Scientist: The target is a bacterial DUF1905 domain-containing protein: MKKYKVTGKIKRFPGKGGWFYVELNKKMSEVLRPLVKNRWPALLAASFTLNQTSWKSSIMPIKEGPLFIALPAKIRKCEQLEEGQKVNIEFLLSDNRIF

The starting nanobody is: QVQLQESGGGLVQAGESLRLSCAASGGTFGNSQMGWFRQAPGKEREFVASILGITGYTYAMDFVKGRFTISRDNSKNTLYLQMNSLKPEDTAVYYCAALPLFPSADDLNGNVYWGQGTQVTVSS

Folding the sequences together gives this model.
């Protein structure tokens, strides 16, 4: 089972209630994009680990941009994360289909 | 709970256009992934196009690519499907679907919510 590693700065989508997220780099995004593109739902399920905290969620696409990982409020509070902070995230792909 | 109501279907001639609407109400509509499906008589329901609410990412299946455009108006909680250059093969009941998304720590929790459908009939 392959483990992936992402390093990036925490960003926030604009607008009220915008999600906090980290982008995958260009190389990793292109490697994983075929697993997300052209499907319903357009999501790639994974288990993420940041420091001592793990959670399940999805890798998601941005129009003409990199894939990204959302950072839930629970994780941000537990790890004291803020926008602009550089973080390291490990993840394992999973099959988490919700239909 | 989310409720979806499609409208805008009808009878048109080949080559004409229609715009379908899907109004959402009755709960957290959030950053849902939304989509359009269709079911022709005697066929299984098939995926047509989707939009991911948080990013605006869209995708349409090849059989409608270039002719159908999915979009959303967040201020009206309404999803659209603009259907141009309609063909008799596009005749079907069109369904709106929503999959609410939550960046939760433990689960992706979302049931797909469906509308009741709107009939599109394209005559030759």
């Amino acid at each position: 089972m392959k483990k992936y590693k992402v390093t990036g700065k925490i960003k926030r989508f604009p607008g009220k209630g915008g999600w906090f997220y980290v982008e995958l780099n260009k190389k990793m995004s292109e490697v994983l994009r075929p697993l997300v593109k052209n499907r319903w739902p357009a999501l790639l399920a994974a288990s993420f680990t940041l420091n001592q905290t793990s959670w399940k969620s999805s890798i998601m696409p941005i129009k003409e941009g990199p894939l990204f990982i959302a950072l839930p409020a629970k994780i941000r509070k537990c790890e004291q994360l803020e926008e602009g902070q550089k973080v390291n995230i490990e993840f394992l792909l999973s099959d988490n289909r919700i239909f | 709970q989310v409720q979806l109501q499609e409208s805008g279907g009808g009878l048109v001639q080949a080559g004409e256009s229609l715009r379908l609407s899907c109004a959402a109400s009755g709960g957290t509509f959030g950053n849902s992934q939304m989509g359009w499906f269709r079911q022709a008589p005697g066929k299984e329901r098939e995926f047509v196009a989707s939009i991911l609410g948080i990013t605006g990412y869209t995708y349409a299946m090849d059989f409608v690519k270039g002719r159908f455009t999915i979009s959303r108006d967040n201020s009206k909680n309404t999803l659209y499907l603009q259907m141009n250059s309609l063909k008799p093969e596009d005749t079907a009941v069109y369904y709106c679907a929503a999959l609410p998304l939550f960046p939760s720590a433990d689960d992706l929790n979302g049931n797909v919510y469906w509308g009741q459908g709107t009939q599109v009939t394209v005559s030759s």

Where do they meet?

Colleague: Numbering each chain sequentially, the target's loop residue W40 lies against binder Q33, F37, F47, S50, A97 and L99. Another target loop tryptophan, W19, meets binder N31, I54, L101 and P103, while CDR2 covers target F13, P61, I62 and F68. All the structures and binding effects here are computed, and only experiments could confirm them.

Scientist: Were the binder to carry Y57->A, how would it fare against the starting design?

Colleague: Likely better, so it is carried forward. Alanine keeps this CDR2 position against target P61. Binder Y59 leaves target N38, but binder F47, L52 and T55 gain packing on target R39, M60 and P61, respectively. Removing the ring may let the surrounding surface settle closer.

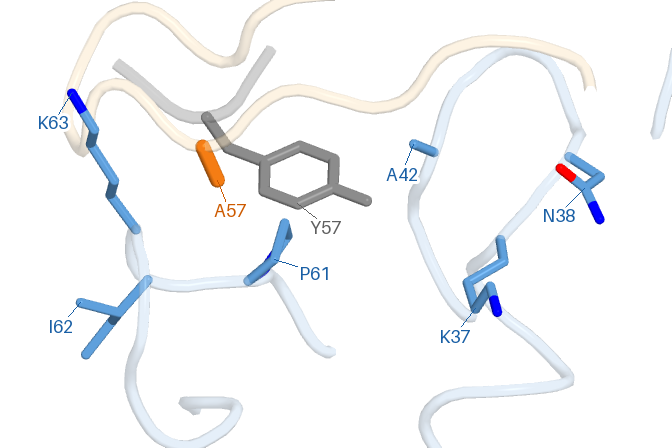
Y57->A near target P61 and I62, with the old side chain gray, the new one orange and target residues blue. Each close-up shows one of several predicted models, with close polar atoms joined by dashes; only those that persist from model to model count as bonds in the text.

Scientist: Might the Q33->A mutant be expected to bind more poorly than the best design so far?

Colleague: Yes, poorer binding is expected. This CDR1 glutamine rests against target W40, P41 and A42 and hydrogen-bonds to the A42 backbone. Alanine only grazes the first two and cannot make that bond, and new contacts elsewhere apparently fail to compensate.

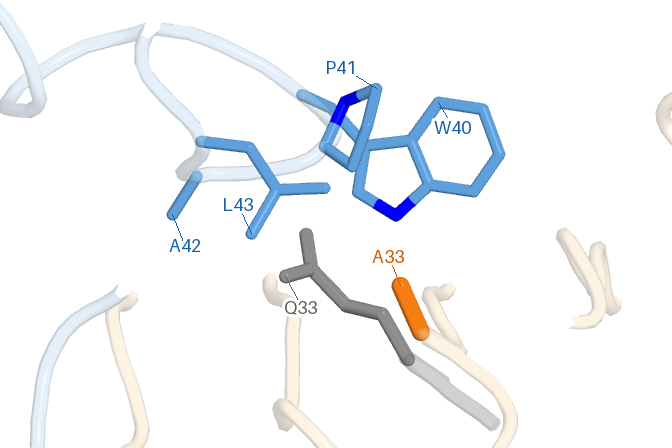
Q33->A beside target W40, P41 and A42.

Scientist: How would you describe the impact of G56->F + P103->L + S104->K?

Colleague: Negative, most likely. In CDR3, leucine keeps proline's contact with target W19 and adds A70 and P72, while binder positions 56 and 104 remain peripheral. The contacts don't explain the decline, and no single substitution can be blamed.

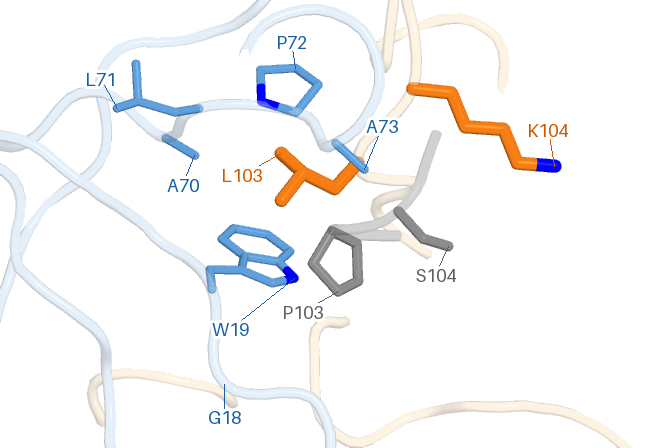
P103->L + S104->K near target W19, A70 and P72.

Scientist: Predict the effect of S50->D + Y59->F + D106->S on complex formation.

Colleague: It is predicted to be strongly disfavoured, with no reliable binding arrangement. Beforehand, CDR2's S50 touches target W40, its Y59 meets target V36, K37, A42 and P61, and CDR3's D106 only brushes the target. A charge beside W40 could be costly, but the three effects can't be separated.

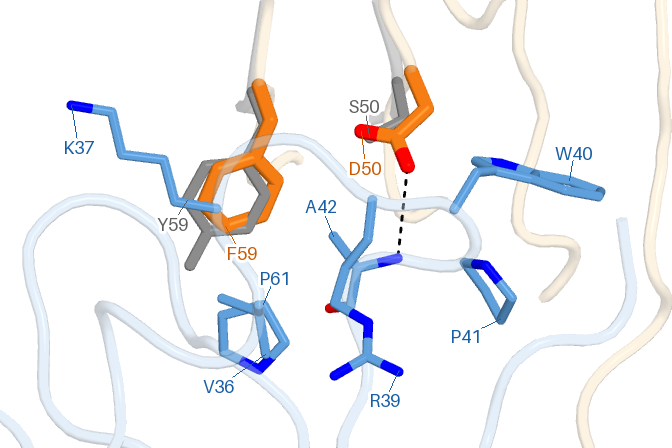
S50->D + Y59->F near target V36, W40 and A42.

Scientist: With T55->S, is binding lost?

Colleague: No, a gain is predicted, and serine stays. This CDR2 position gives up packing on target P61 and F68, but keeps F13, I62 and its hydrogen bond to the P61 backbone. It adds a backbone-to-backbone bond with target K63, perhaps because shedding the methyl group lets the main chains approach.

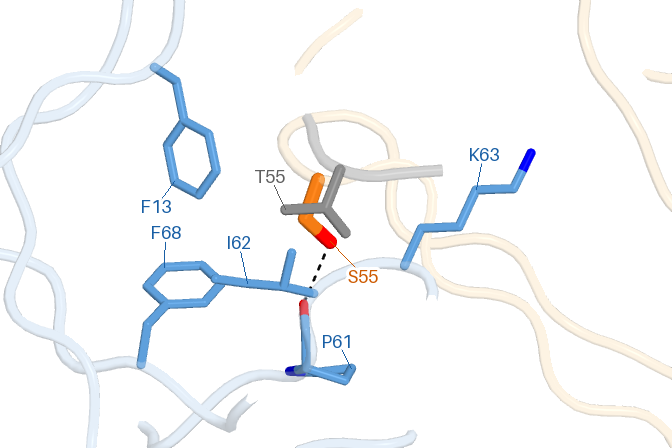
T55->S among target F13, P61, I62 and K63.

Scientist: Were the binder to carry L52->F + F102->Y + L108->F, how would it fare?

Colleague: Likely worse than the best design so far. In CDR2, F52 adds target L43 to M60 and P61. In CDR3, F108 loses that same L43 while keeping target R97, and Y102 hardly engages. The larger rings may fit less well, though none is assessed alone.

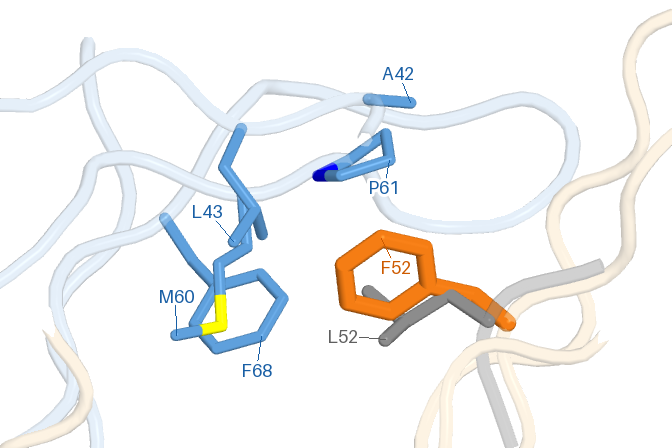
L52->F beside target L43, M60 and P61.

Scientist: Might Q33->V + G56->E + A57->R be expected to bind more poorly?

Colleague: Yes, far poorer binding is expected. Valine reaches target W40, P41 and L43 but forfeits the bond to A42. Binder E56 finds no lasting partner, R57 touches target P61 and I62 as alanine does, and binder S55 leaves target F13. The missing bond echoes Q33->A, although the other substitutions may contribute.

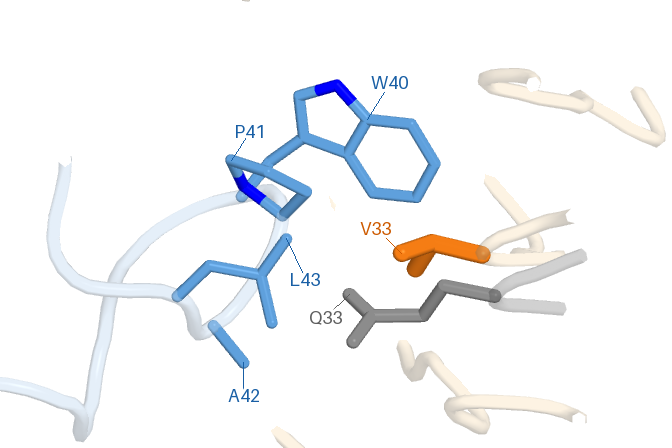
Q33->V beside target W40, P41, A42 and L43.

Scientist: How would you describe the impact of G110->Y?

Colleague: Negative, most likely. This CDR3 glycine has no persistent target contact, whereas tyrosine reaches target L43. That gain doesn't explain the result; the loop may need glycine's backbone freedom.

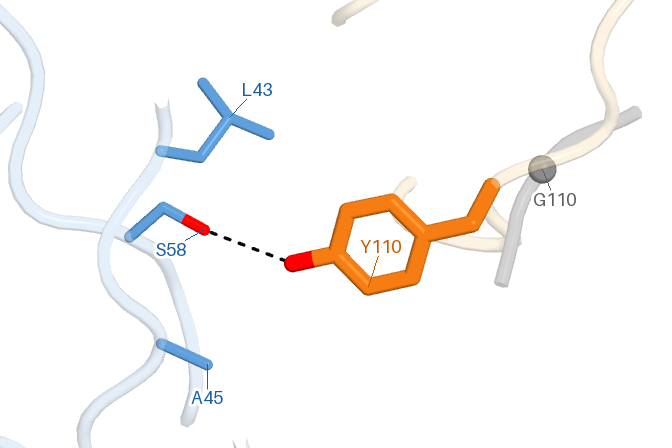
G110->Y near target L43, A45 and S58.

Scientist: What do you predict for complex formation with Q33->T?

Colleague: It should be strongly disfavoured, and no dependable model of the complex emerges. Threonine is polar, but short and branched. Glutamine's length probably matters for lying along target W40 and P41 while reaching the A42 backbone.

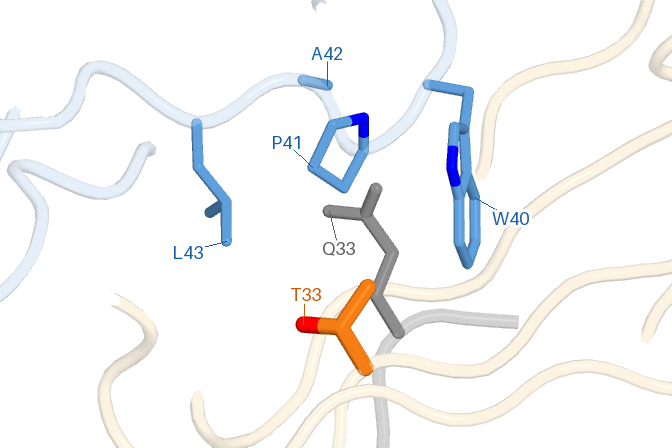
Q33->T with target W40, P41 and A42.

Scientist: With D107->E, is binding lost?

Colleague: Yes, predicted binding declines. The CDR3 aspartate makes no sustained target contact, while the longer glutamate touches target L43. The charge is unchanged, so the extra length may disturb the loop or bring a carboxylate against a nonpolar surface.

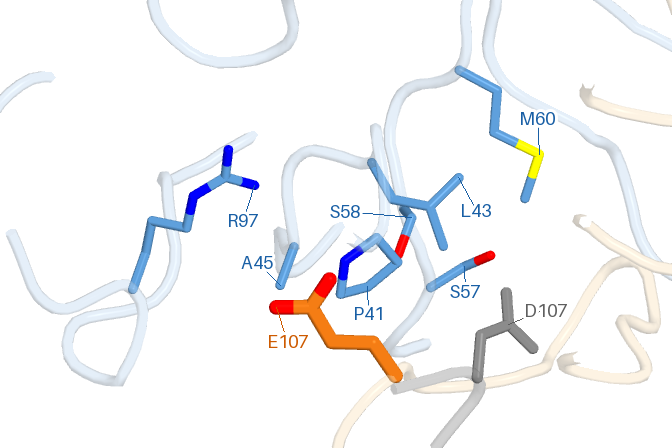
D107->E near target L43, S57 and S58.

Scientist: Were the binder to carry L52->K + A97->V + S104->I, how would it fare?

Colleague: Likely far worse, and it can't be placed reliably on the target. The original residues meet target M60 and P61, W40, and P72, respectively. Charge on a hydrophobic patch or crowding at W40 could be responsible, but neither is isolated.

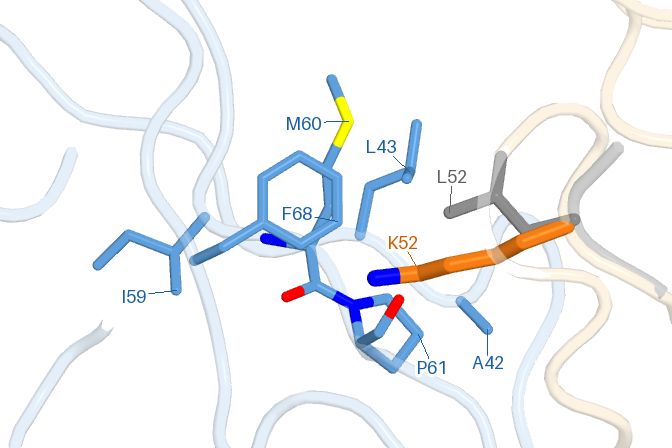
L52->K near target M60, P61 and F68, with the mutant laid onto the earlier design's pose.

Scientist: Might P103->R be expected to bind more poorly?

Colleague: Yes, weaker binding is expected. This CDR3 proline now sits against target W19 and P72, with its backbone bonded to target S57. Arginine merely skims W19. Binder A105 takes over the W19 and S57 contacts, suggesting a less favourable loop arrangement without proline's rigidity.

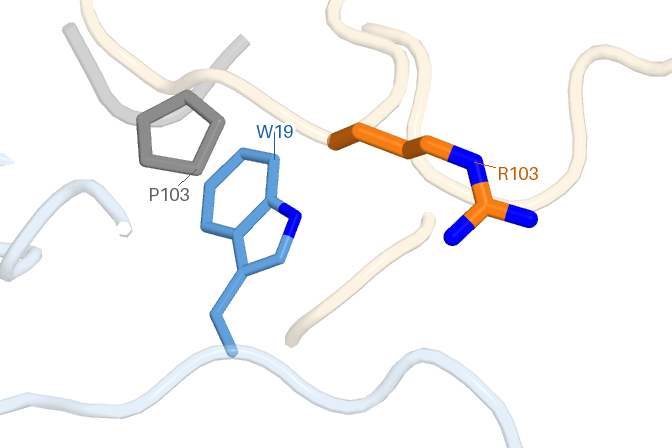
P103->R beside target W19, with the old binder laid onto the new pose.

Scientist: How would you describe the impact of L99->H?

Colleague: Negative, most likely. Leucine in CDR3 covers both target W40 and P41, while histidine retains only W40. A flat, polar ring seems a poorer match for those two largely nonpolar residues.

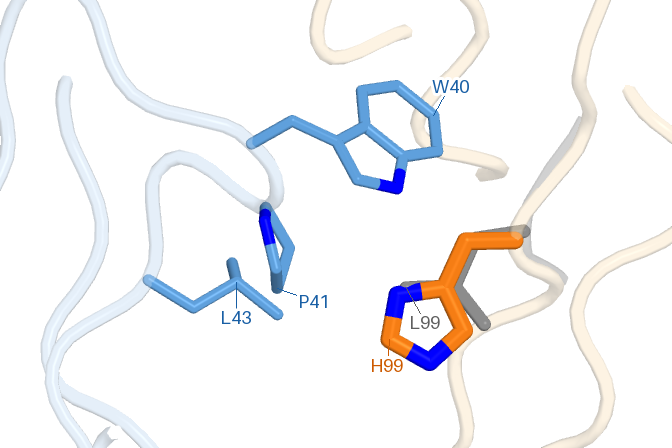
L99->H beside target W40 and P41.

Scientist: Predict the effect of S50->R on complex formation.

Colleague: It is predicted to be disfavoured. Arginine keeps serine's contact with target W40, adds A42 and bonds to the R39 backbone. However, the binder shifts, and its F47, L52 and S55 lose target R39, M60 and F13, respectively. Accommodating the long side chain seems to cost more than it earns.

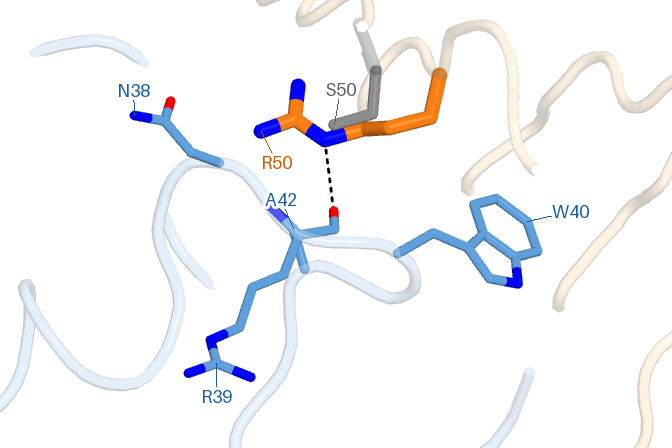
S50->R among target R39, W40 and A42.

Scientist: With N31->D, is binding lost?

Colleague: Yes, it is expected to decline. Aspartate keeps this CDR1 position against target W19 and even adds a hydrogen bond to it. The contacts don't account for the loss, though partly burying a charge might.

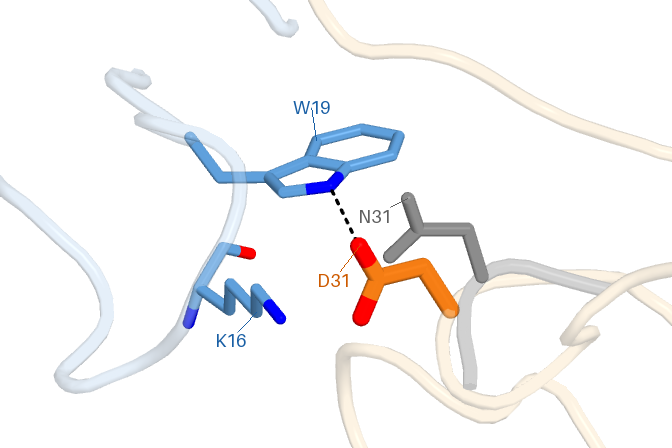
N31->D near target K16 and W19.

Scientist: Were the binder to carry S50->A, how would it fare?

Colleague: Likely far worse than the best design so far. Both residues touch target W40, so the contacts offer no explanation. Taken with the arginine and aspartate mutants, this suggests a need for a small, neutral side chain with a hydroxyl.

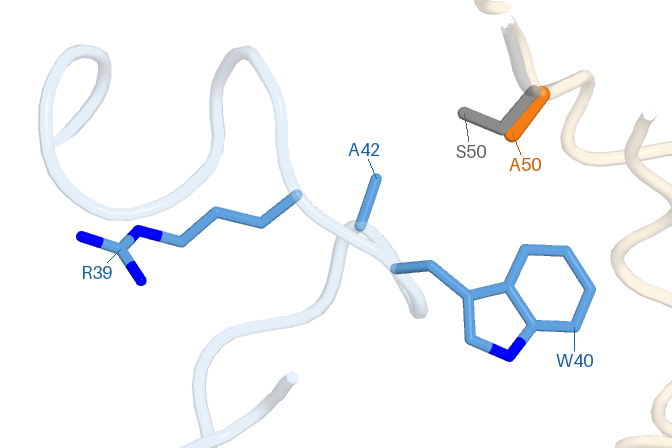
S50->A beside target R39, W40 and A42.

Scientist: Might D107->Y be expected to bind more poorly?

Colleague: Yes, much poorer binding is expected. Unlike aspartate, tyrosine leans on target S57 and bonds to S58, and binder N31 gains a bond to target W19. Yet binder Y59, M61 and L101 lose target V36, N38 and L43, respectively. As with glutamate, a larger residue here may unsettle the fit.

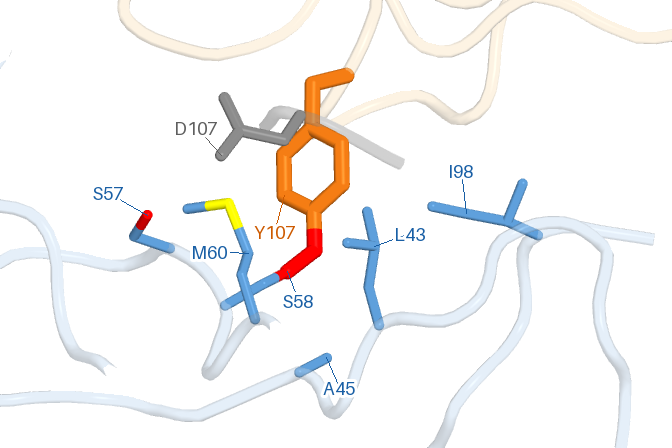
D107->Y near target L43, S57 and S58.

Scientist: How would you describe the impact of G30->R + M34->L + D106->T?

Colleague: Positive, most likely, and all three are kept. In CDR1, R30 brushes target K16, G17 and W19, where glycine has no stable contact, while position 34 still only grazes target W40. In CDR3, T106 turns a glancing contact with target K56 into packing against K56 and S57. Binder N31 gains a bond to target W19, and binder P103 leaves target P72. The new packing may help, but the credit belongs to the combination.

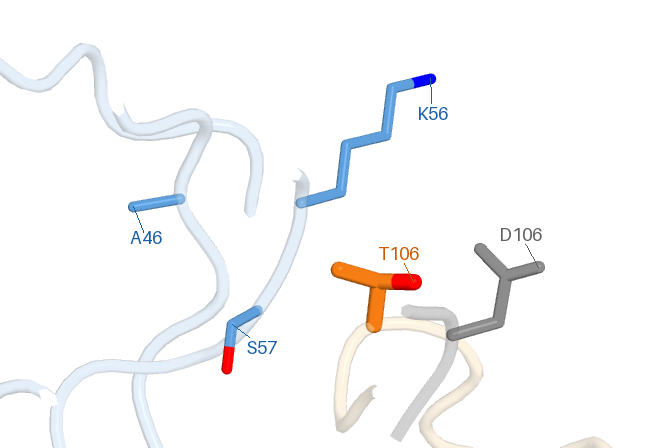
D106->T beside target K56 and S57.

Scientist: Which design is best overall?

Colleague: The one carrying G30->R + M34->L + T55->S + Y57->A + D106->T, predicted to bind far better than the start, with a confidently modelled interface: QVQLQESGGGLVQAGESLRLSCAASGGTFRNSQLGWFRQAPGKEREFVASILGISGATYAMDFVKGRFTISRDNSKNTLYLQMNSLKPEDTAVYYCAALPLFPSATDLNGNVYWGQGTQVTVSS

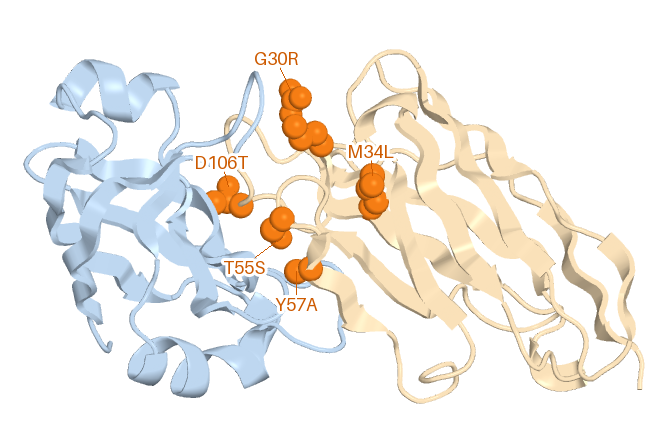
The final complex, with the target pale blue, the binder pale orange and side chains that differ from the start as orange spheres.

Scientist: So what does this target want from a binder?

Colleague: The predictions favour preserving the binder's cradle around target W40: long, polar Q33, small hydroxyl-bearing S50 and aliphatic L99, alongside F37, F47 and A97. Q33's bond to target A42 is absent from the final model, so its shape may matter too. Near target P61, they favour leucine at binder position 52 and small residues at 55 and 57. Toward target W19, they prefer the binder's neutral N31 and rigid P103, while R30, L34 and T106 are supported only as a set.

They argue against shortening binder Q33, replacing S50, charging position 31, or enlarging D107 and G110. Several mutants gain a contact and still lose predicted binding, so a new contact is worth having only when the rest of the fit tolerates it.